# Shaping a nanobody against Srp19, step by step

Our target was the signal recognition particle protein Srp19, from Candidatus Bathyarchaeota archaeon.

Target sequence: MRKKRRLVFWPAYFESNNTRGEGRRVPKAQAIRSVSIGELYRAAEELELNPELKPSSAYTKKPWDRTGSVIVNKAKSKTLTTTEIASRIRSNRSKR

Starting nanobody: QVKLEESGGGLVQAGGSLRLSCAASGRTEYLFIMGWFRQTPGKERELVAAIYLMSDLTHYADSVKGRFTISRDNAKSTVYLQMNSLKPEDTAVYYCAAEDDTGYNFYWGPGTQVTVSS

Modelled complex:
């Protein structure tokens, strides 16, 4: 029986303002400006990846932390999953 | 584009319980997180509890852990704050708040008074 693998995704992976050295993991043409953790989580949920949300920290004056990561079970390669999430985020933005 | 409306505030004796409700209306399908803040005169507004609407992950201020419970209905348009073992220091105006998944749109309700008498 194979061990279940988890993949972690950060908003920085998708951020068009980042270089690859700063954390971007998609080509700039597929990247998104000012990606939020909420957009990342919604995309993963809509792709049926059953995401787990990991917020970073608590706020003192702001309502809540807008940073963190999303954890999914690995079903496909991380590269393919990253591309699908990026495409979904872009699609969701265009529908607004 | 989102309107928040609190209810359930009032006067309660110390040790008692109260349940606040916040109904969201308008373009609620994009909301990501909802929660409650409170403010007493002369102090800054403070986070009390929050719930992430897609995941049901919750967060509580240390001062209310174990006494307050945030929840929502399955329709995602209403959140609740169950407040048990109330203390006089819980007296405040309680505000419902919501933010959409982009992080750019943030909404406040008008607030509801909770008064805990000793």
């Amino acid at each position: 029986m194979r061990k279940k693998r988890r993949l972690v995704f950060w908003p920085a992976y998708f951020e068009s303002n980042n270089t690859r050295g700063e954390g971007r993991r998609v080509p700039k043409a597929q990247a998104i400006r000012s990606v939020s953790i909420g957009e990342l989580y919604r995309a993963a949920e809509e792709l049926e990846l059953n995401p787990e949300l990991k917020p970073s920290s608590a706020y003192t004056k702001k309502p809540w932390d807008r940073t963190g990561s999303v954890i999914v079970n690995k079903a496909k390669s991380k590269t393919l999953t990253t591309t699908e999430i990026a495409s979904r985020i872009r699609s969701n933005r265009s529908k607004r | 584009q989102v309107k928040l409306e609190e209810s359930g505030g009032g006067l309660v004796q110390a040790g008692g319980s109260l349940r606040l409700s916040c109904a969201a209306s308008g373009r609620t399908e994009y909301l990501f997180i909802m929660g409650w803040f409170r403010q007493t005169p002369g102090k800054e507004r403070e986070l009390v509890a929050a719930i992430y609407l897609m995941s049901d992950l919750t967060h509580y201020a240390d001062s209310v852990k174990g006494r307050f419970t945030i929840s929502r209905d399955n329709a995602k348009s209403t959140v609740y704050l169950q407040m048990n073992s109330l203390k006089p220091e819980d007296t405040a105006v309680y505000y419902c708040a919501a933010e959409d998944d982009t992080g750019y749109n943030f909404y406040w309700g008008p607030g509801t008074q909770v008064t805990v008498s000793s």

Nothing here was measured in a lab: every structure and every effect was a computed prediction.

## Step 1

Following two changes, methionine 34 to leucine and aspartate 101 to asparagine (numbering sequentially along each chain), the nanobody was predicted to bind far more weakly. Its Met34 had only grazed target Trp64. But look at Asp101, in CDR3: it had formed salt bridges with target Arg42 and Arg96, plus backbone hydrogen bonds with Ser36 and Glu39. Asparagine keeps the shape and drops the charge, a likely cause, though neither change was tested alone. The starting design remained our reference, the best so far.

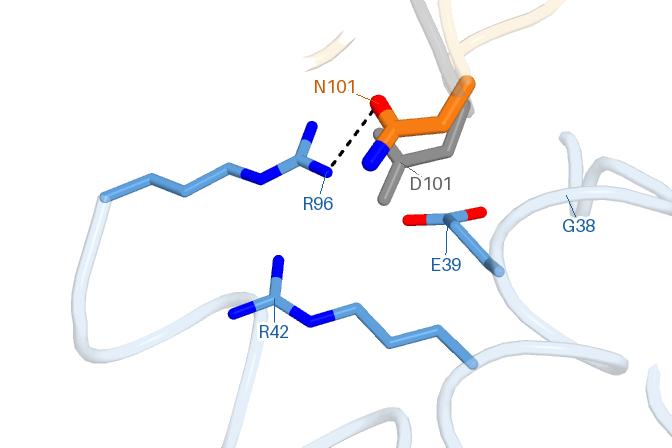
Aspartate 101 to asparagine, with the old side chain gray, the new one orange, and target Gly38, Glu39, Arg42 and Arg96 blue. These views use one predicted model apiece and draw its polar contacts as dashes; the text counts only contacts that most of the models share.

## Step 2

Here's the takeaway for phenylalanine 32 to valine with glycine 35 to tyrosine: predicted binding deteriorated sharply. In CDR1, Phe32 had rested against Ile37, Gly38 and Tyr41 on a target helix and Leu53 on a strand, while binder Gly35 had skimmed target Trp64. The variant could not be placed reliably. Valine may have left a gap, or tyrosine may have lacked room.

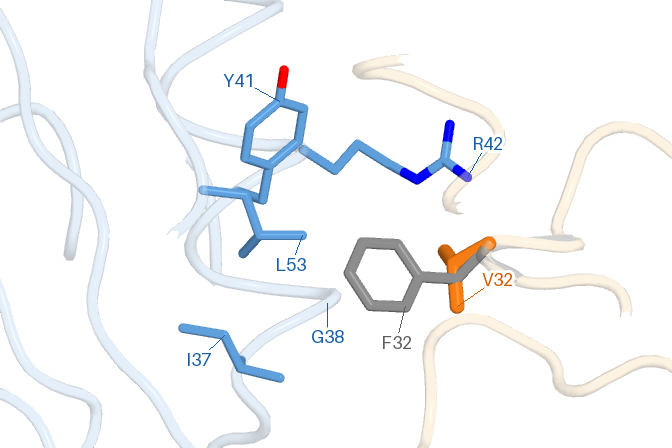
Phenylalanine 32 to valine, overlaid on the earlier pose, with target Ile37, Gly38, Tyr41 and Leu53.

## Step 3

What alanine 97 to phenylalanine and phenylalanine 106 to tyrosine did, basically, was greatly reduce predicted binding. Both original CDR3 residues had leaned on Trp64 in a target loop, and Phe106 had also met target Pro63. No dependable complex emerged. A ring replacing a methyl group could have crowded the tryptophan, although tyrosine's hydroxyl might have contributed too.

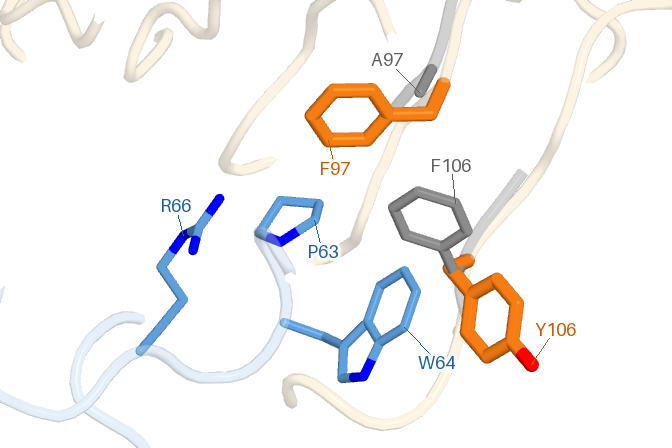
Alanine 97 to phenylalanine and phenylalanine 106 to tyrosine, with target Pro63, Trp64 and Arg66.

## Step 4

Following phenylalanine 32 to tryptophan, the complex was predicted to be much less stable, and its geometry became uncertain. This time we had a single change to interpret. Tryptophan is aromatic too, but its double ring was probably too bulky for the space phenylalanine had occupied among target Ile37, Gly38, Tyr41 and Leu53.

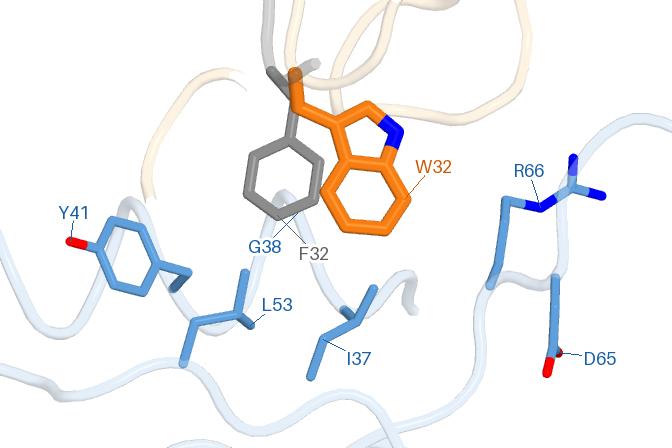
Phenylalanine 32 to tryptophan, with target residues including Ile37, Gly38, Tyr41 and Leu53.

## Step 5

The variant with phenylalanine 32 to tyrosine and aspartate 100 to isoleucine was built from the reference, and it was predicted to be the weaker binder by far. With no trustworthy placement, we could only infer why. Tyrosine may have pushed a hydroxyl into Phe32's largely nonpolar contact, while isoleucine removed a CDR3 charge that had lain just within reach of target Arg96.

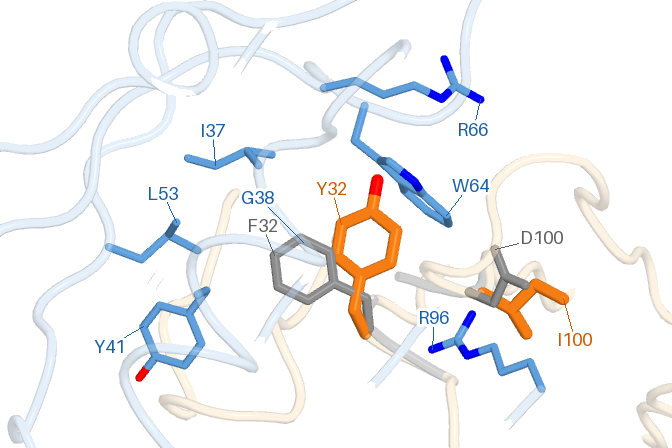
Phenylalanine 32 to tyrosine and aspartate 100 to isoleucine, overlaid on the earlier pose, with target residues including Tyr41, Leu53 and Arg96.

## Step 6

Following threonine 102 to asparagine, the nanobody was expected to bind much more weakly. This CDR3 threonine had only brushed target Ser36, Glu39 and Arg96, yet the variant found no convincing position on the target. Such light contacts did not explain so large a loss.

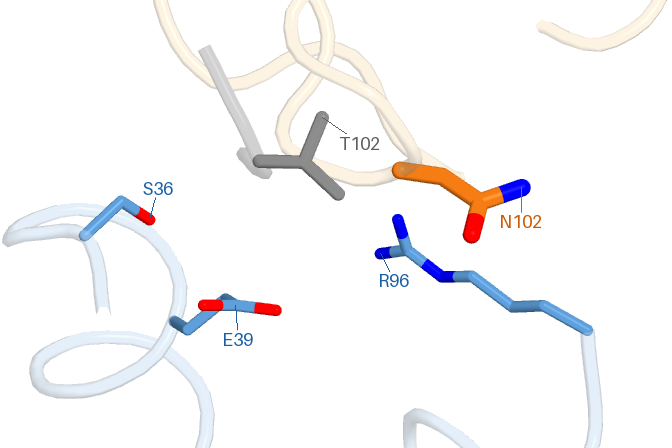
Threonine 102 to asparagine, overlaid on the earlier pose, with target Ser36, Glu39 and Arg96.

## Step 7

The takeaway for tyrosine 30 to serine with alanine 97 to isoleucine was that modelled binding deteriorated badly. In CDR1, Tyr30 had lain against target Arg96 and made a backbone hydrogen bond with Arg42. The new arrangement was uncertain. Serine may have offered too little surface, or isoleucine may have crowded target Trp64 where alanine had fitted.

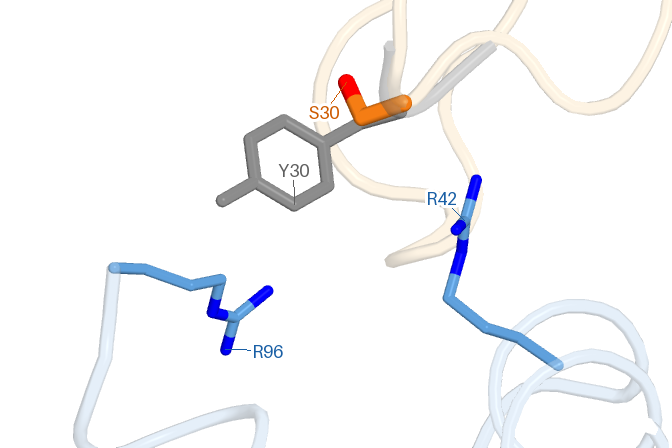
Tyrosine 30 to serine, with target Arg42 and Arg96.

## Step 8

What aspartate 101 to serine and tyrosine 104 to valine did was cut predicted binding severely, leaving no reliable structure. Binder Tyr104 had scarcely reached target Ser34, whereas Asp101 had paired with target Arg42 and Arg96. Both variants lacking that negative charge had now fared poorly, which suggested it mattered, though each carried a second change.

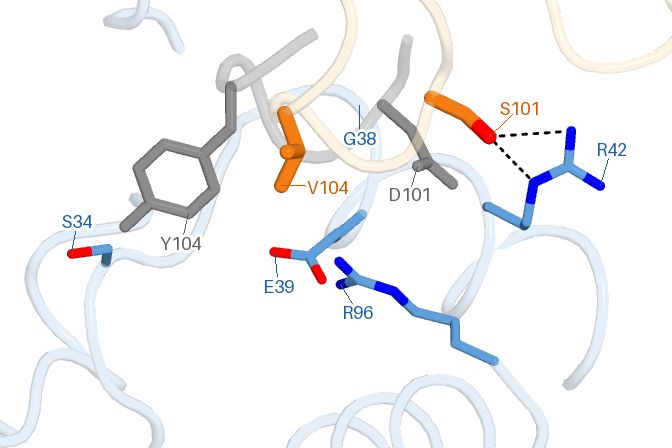
Aspartate 101 to serine and tyrosine 104 to valine, with target Ser34, Gly38, Glu39, Arg42 and Arg96.

## Step 9

Following glutamate 29 to tyrosine and threonine 102 to glutamine, the modelled complex was about equally stable. Tyr29 kept the backbone hydrogen bond to target Arg42, settled against that residue and hydrogen-bonded to Glu46. Binder Gln102 hydrogen-bonded to target Glu39 and pressed against it and Arg96. Notice that extra contacts brought no net gain, perhaps because exposed polar groups already bond well with water. The starting design was still the reference.

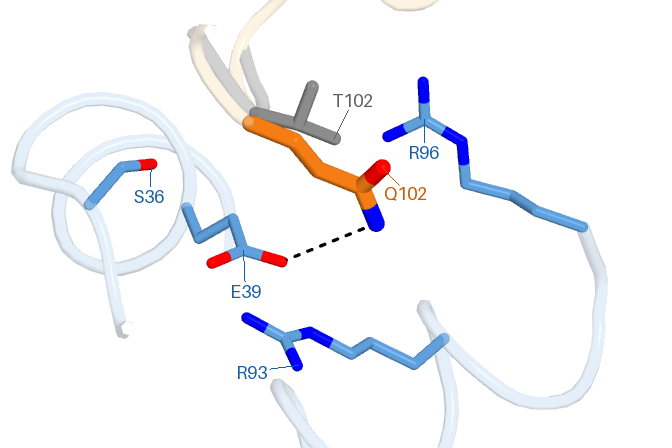
Threonine 102 to glutamine, with target Ser36, Glu39, Arg93 and Arg96.

## Step 10

The tyrosine 30 to tryptophan variant was built from the reference, and it was the stronger predicted binder. Trp30 preserved the backbone bond to target Arg42 and the contact with Arg96, and added packing against Arg42, Asn92 and Lys95. A broad, electron-rich ring suits the long, positive side chains of arginine and lysine, which plausibly explained the gain. Elsewhere, binder Leu47 replaced Phe106 against target Pro63, and binder Thr102 settled onto target Glu39. This became the reference.

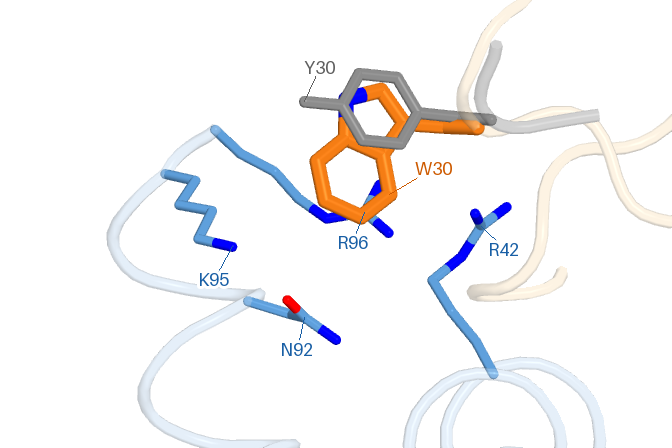
Tyrosine 30 to tryptophan, with target Arg42, Asn92, Lys95 and Arg96.

## Step 11

Following tryptophan 30 to leucine and leucine 31 to proline, the nanobody was predicted to bind far more weakly, with no well-defined placement. Leucine gave up the ring that had met target Arg42, Asn92, Lys95 and Arg96. Binder Leu31 had made only glancing contact with Arg42, but proline restricts the backbone and could have distorted CDR1. Either change might have been responsible.

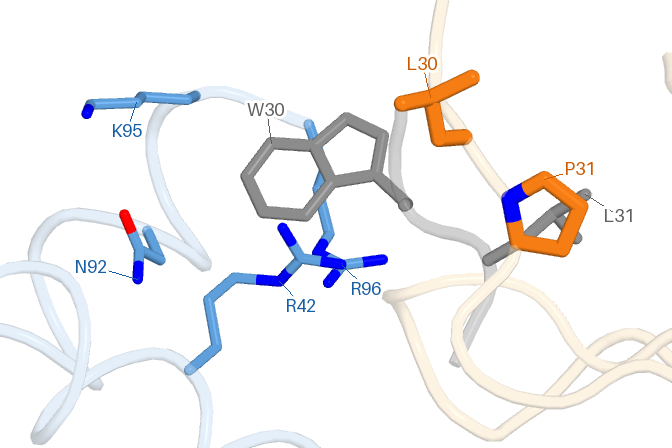
Tryptophan 30 to leucine and leucine 31 to proline, overlaid on the earlier pose, with target Arg42, Asn92, Lys95 and Arg96.

## Step 12

Here's the takeaway for glutamate 29 to lysine: predicted binding held roughly steady. This position bonded to target Arg42 through the backbone both before and after, probably why reversing its charge mattered little. Elsewhere, binder Glu99 gained a salt bridge with target Arg66, and Phe106 took over from Leu47 against target Pro63. The change was not carried forward.

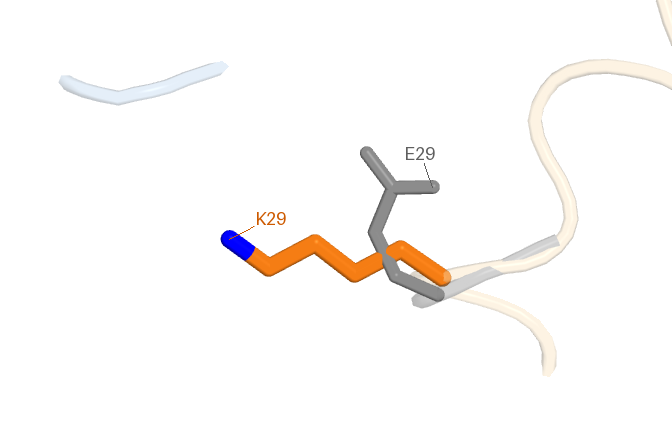
Glutamate 29 to lysine, with no target residue near enough to draw.

## Step 13

What leucine 31 to valine did, basically, was reduce predicted binding. Both side chains merely grazed target Arg42, so the local contacts offered no explanation. Farther away, framework Phe37 lost its contact with target Pro63. Perhaps valine, branching close to the backbone, shifted how the nanobody sat. The reference kept leucine.

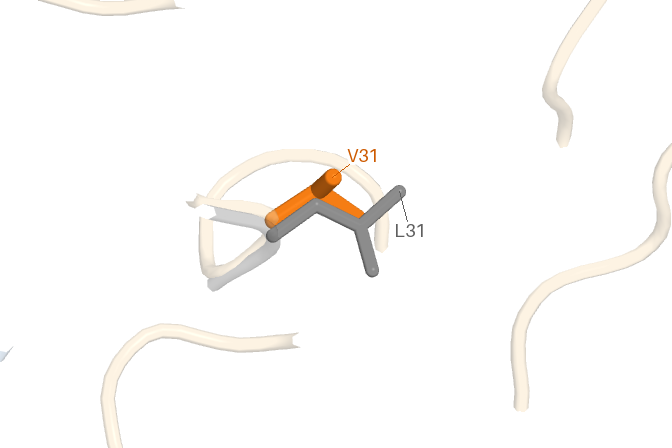
Leucine 31 to valine, with no target residue close enough to show.

## Step 14

Following serine 55 to proline and leucine 57 to asparagine, both in CDR2, the complex was predicted to be more stable. Serine had touched target Tyr41; proline reached both Tyr41 and Leu53. Leucine had rested on the target's own Pro55, which asparagine only skimmed. Meanwhile, binder Phe32 lost contact with target Ile37 and Leu53, and binder Leu47 with target Pro63. Proline's nonpolar ring may have suited this patch, but the two effects could not be separated. Both changes entered the reference.

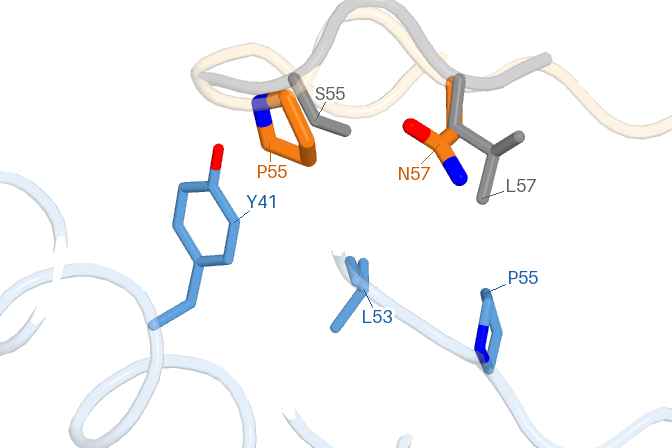
Serine 55 to proline and leucine 57 to asparagine, with target Tyr41, Leu53 and Pro55.

## Step 15

The alanine 98 to phenylalanine variant, built from that new reference, was the weaker predicted binder. In CDR3, Ala98 had lightly touched target Trp64, while phenylalanine made no consistent target contact at all. Its bulk may instead have disturbed the nanobody's own packing. Alanine stayed.

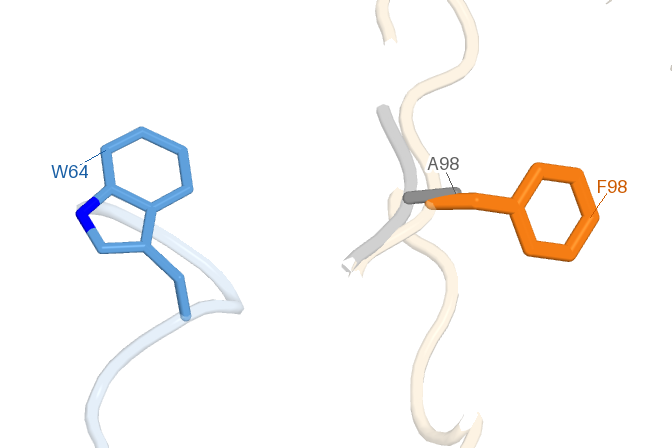
Alanine 98 to phenylalanine, with target Trp64.

## Step 16

Following tyrosine 104 to arginine and phenylalanine 106 to leucine, the nanobody was predicted to bind more strongly. In the reference, Phe106 no longer had a lasting target contact, whereas leucine nestled against target Trp64. Position 104 traded a faint touch on target Ser34 for a place near Arg93, where like charges would normally repel. Leucine therefore looked the likelier contributor, though no variant isolated it. Both changes were kept.

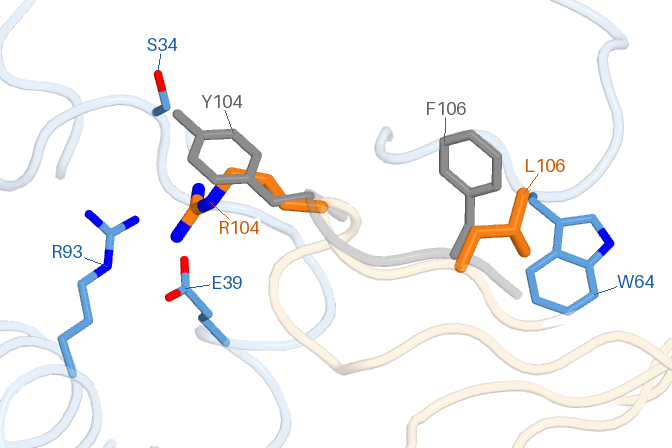
Tyrosine 104 to arginine and phenylalanine 106 to leucine, with target Ser34, Glu39, Trp64 and Arg93.

## What this target wanted

That step gave us the best design overall, with a confidently modelled interface and far better predicted binding than the start. It carried Trp30, Pro55, Asn57, Arg104 and Leu106.

Final nanobody: QVKLEESGGGLVQAGGSLRLSCAASGRTEWLFIMGWFRQTPGKERELVAAIYLMPDNTHYADSVKGRFTISRDNAKSTVYLQMNSLKPEDTAVYYCAAEDDTGRNLYWGPGTQVTVSS

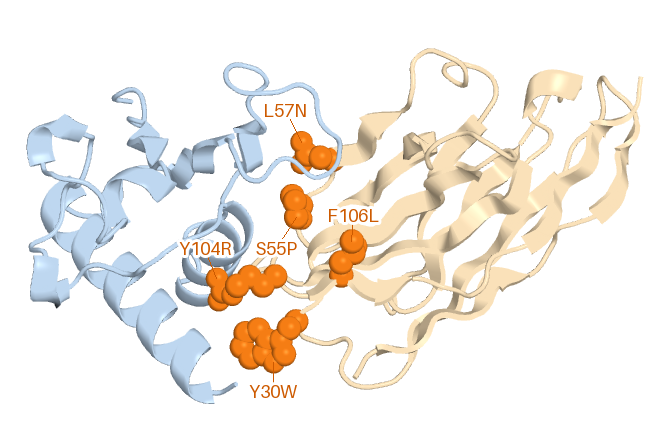
The whole final complex, with the target pale blue, the nanobody pale orange and its changed side chains as orange spheres.

So what did the predictions favor? First, at the target's positive patch around Arg42 and Arg96, they favored a broad aromatic ring and negative charge: binder Trp30 for packing, and Asp101 bridging both arginines. In the final complex, binder Asp100 also paired with Arg96.

Second, around target Tyr41 and Leu53, they favored closely fitting nonpolar side chains. The binder supplied phenylalanine at 32, supported by the Tyr52 ring, Met54 and Pro55, which arrived together with Asn57.

Third, they favored a hydrophobic cradle for target Trp64, made of binder Ile33, Phe37, Ala97 and Leu106, with Glu99 alongside pairing with target Arg66.

As for what to avoid, the predictions went against tryptophan at binder position 32, valine at 31, phenylalanine at 98 and asparagine at 102. Paired changes also cautioned against neutralizing 101, shrinking 30 or enlarging 97. And remember positions 31, 98 and 102: a residue that hardly met the target was not necessarily free to change.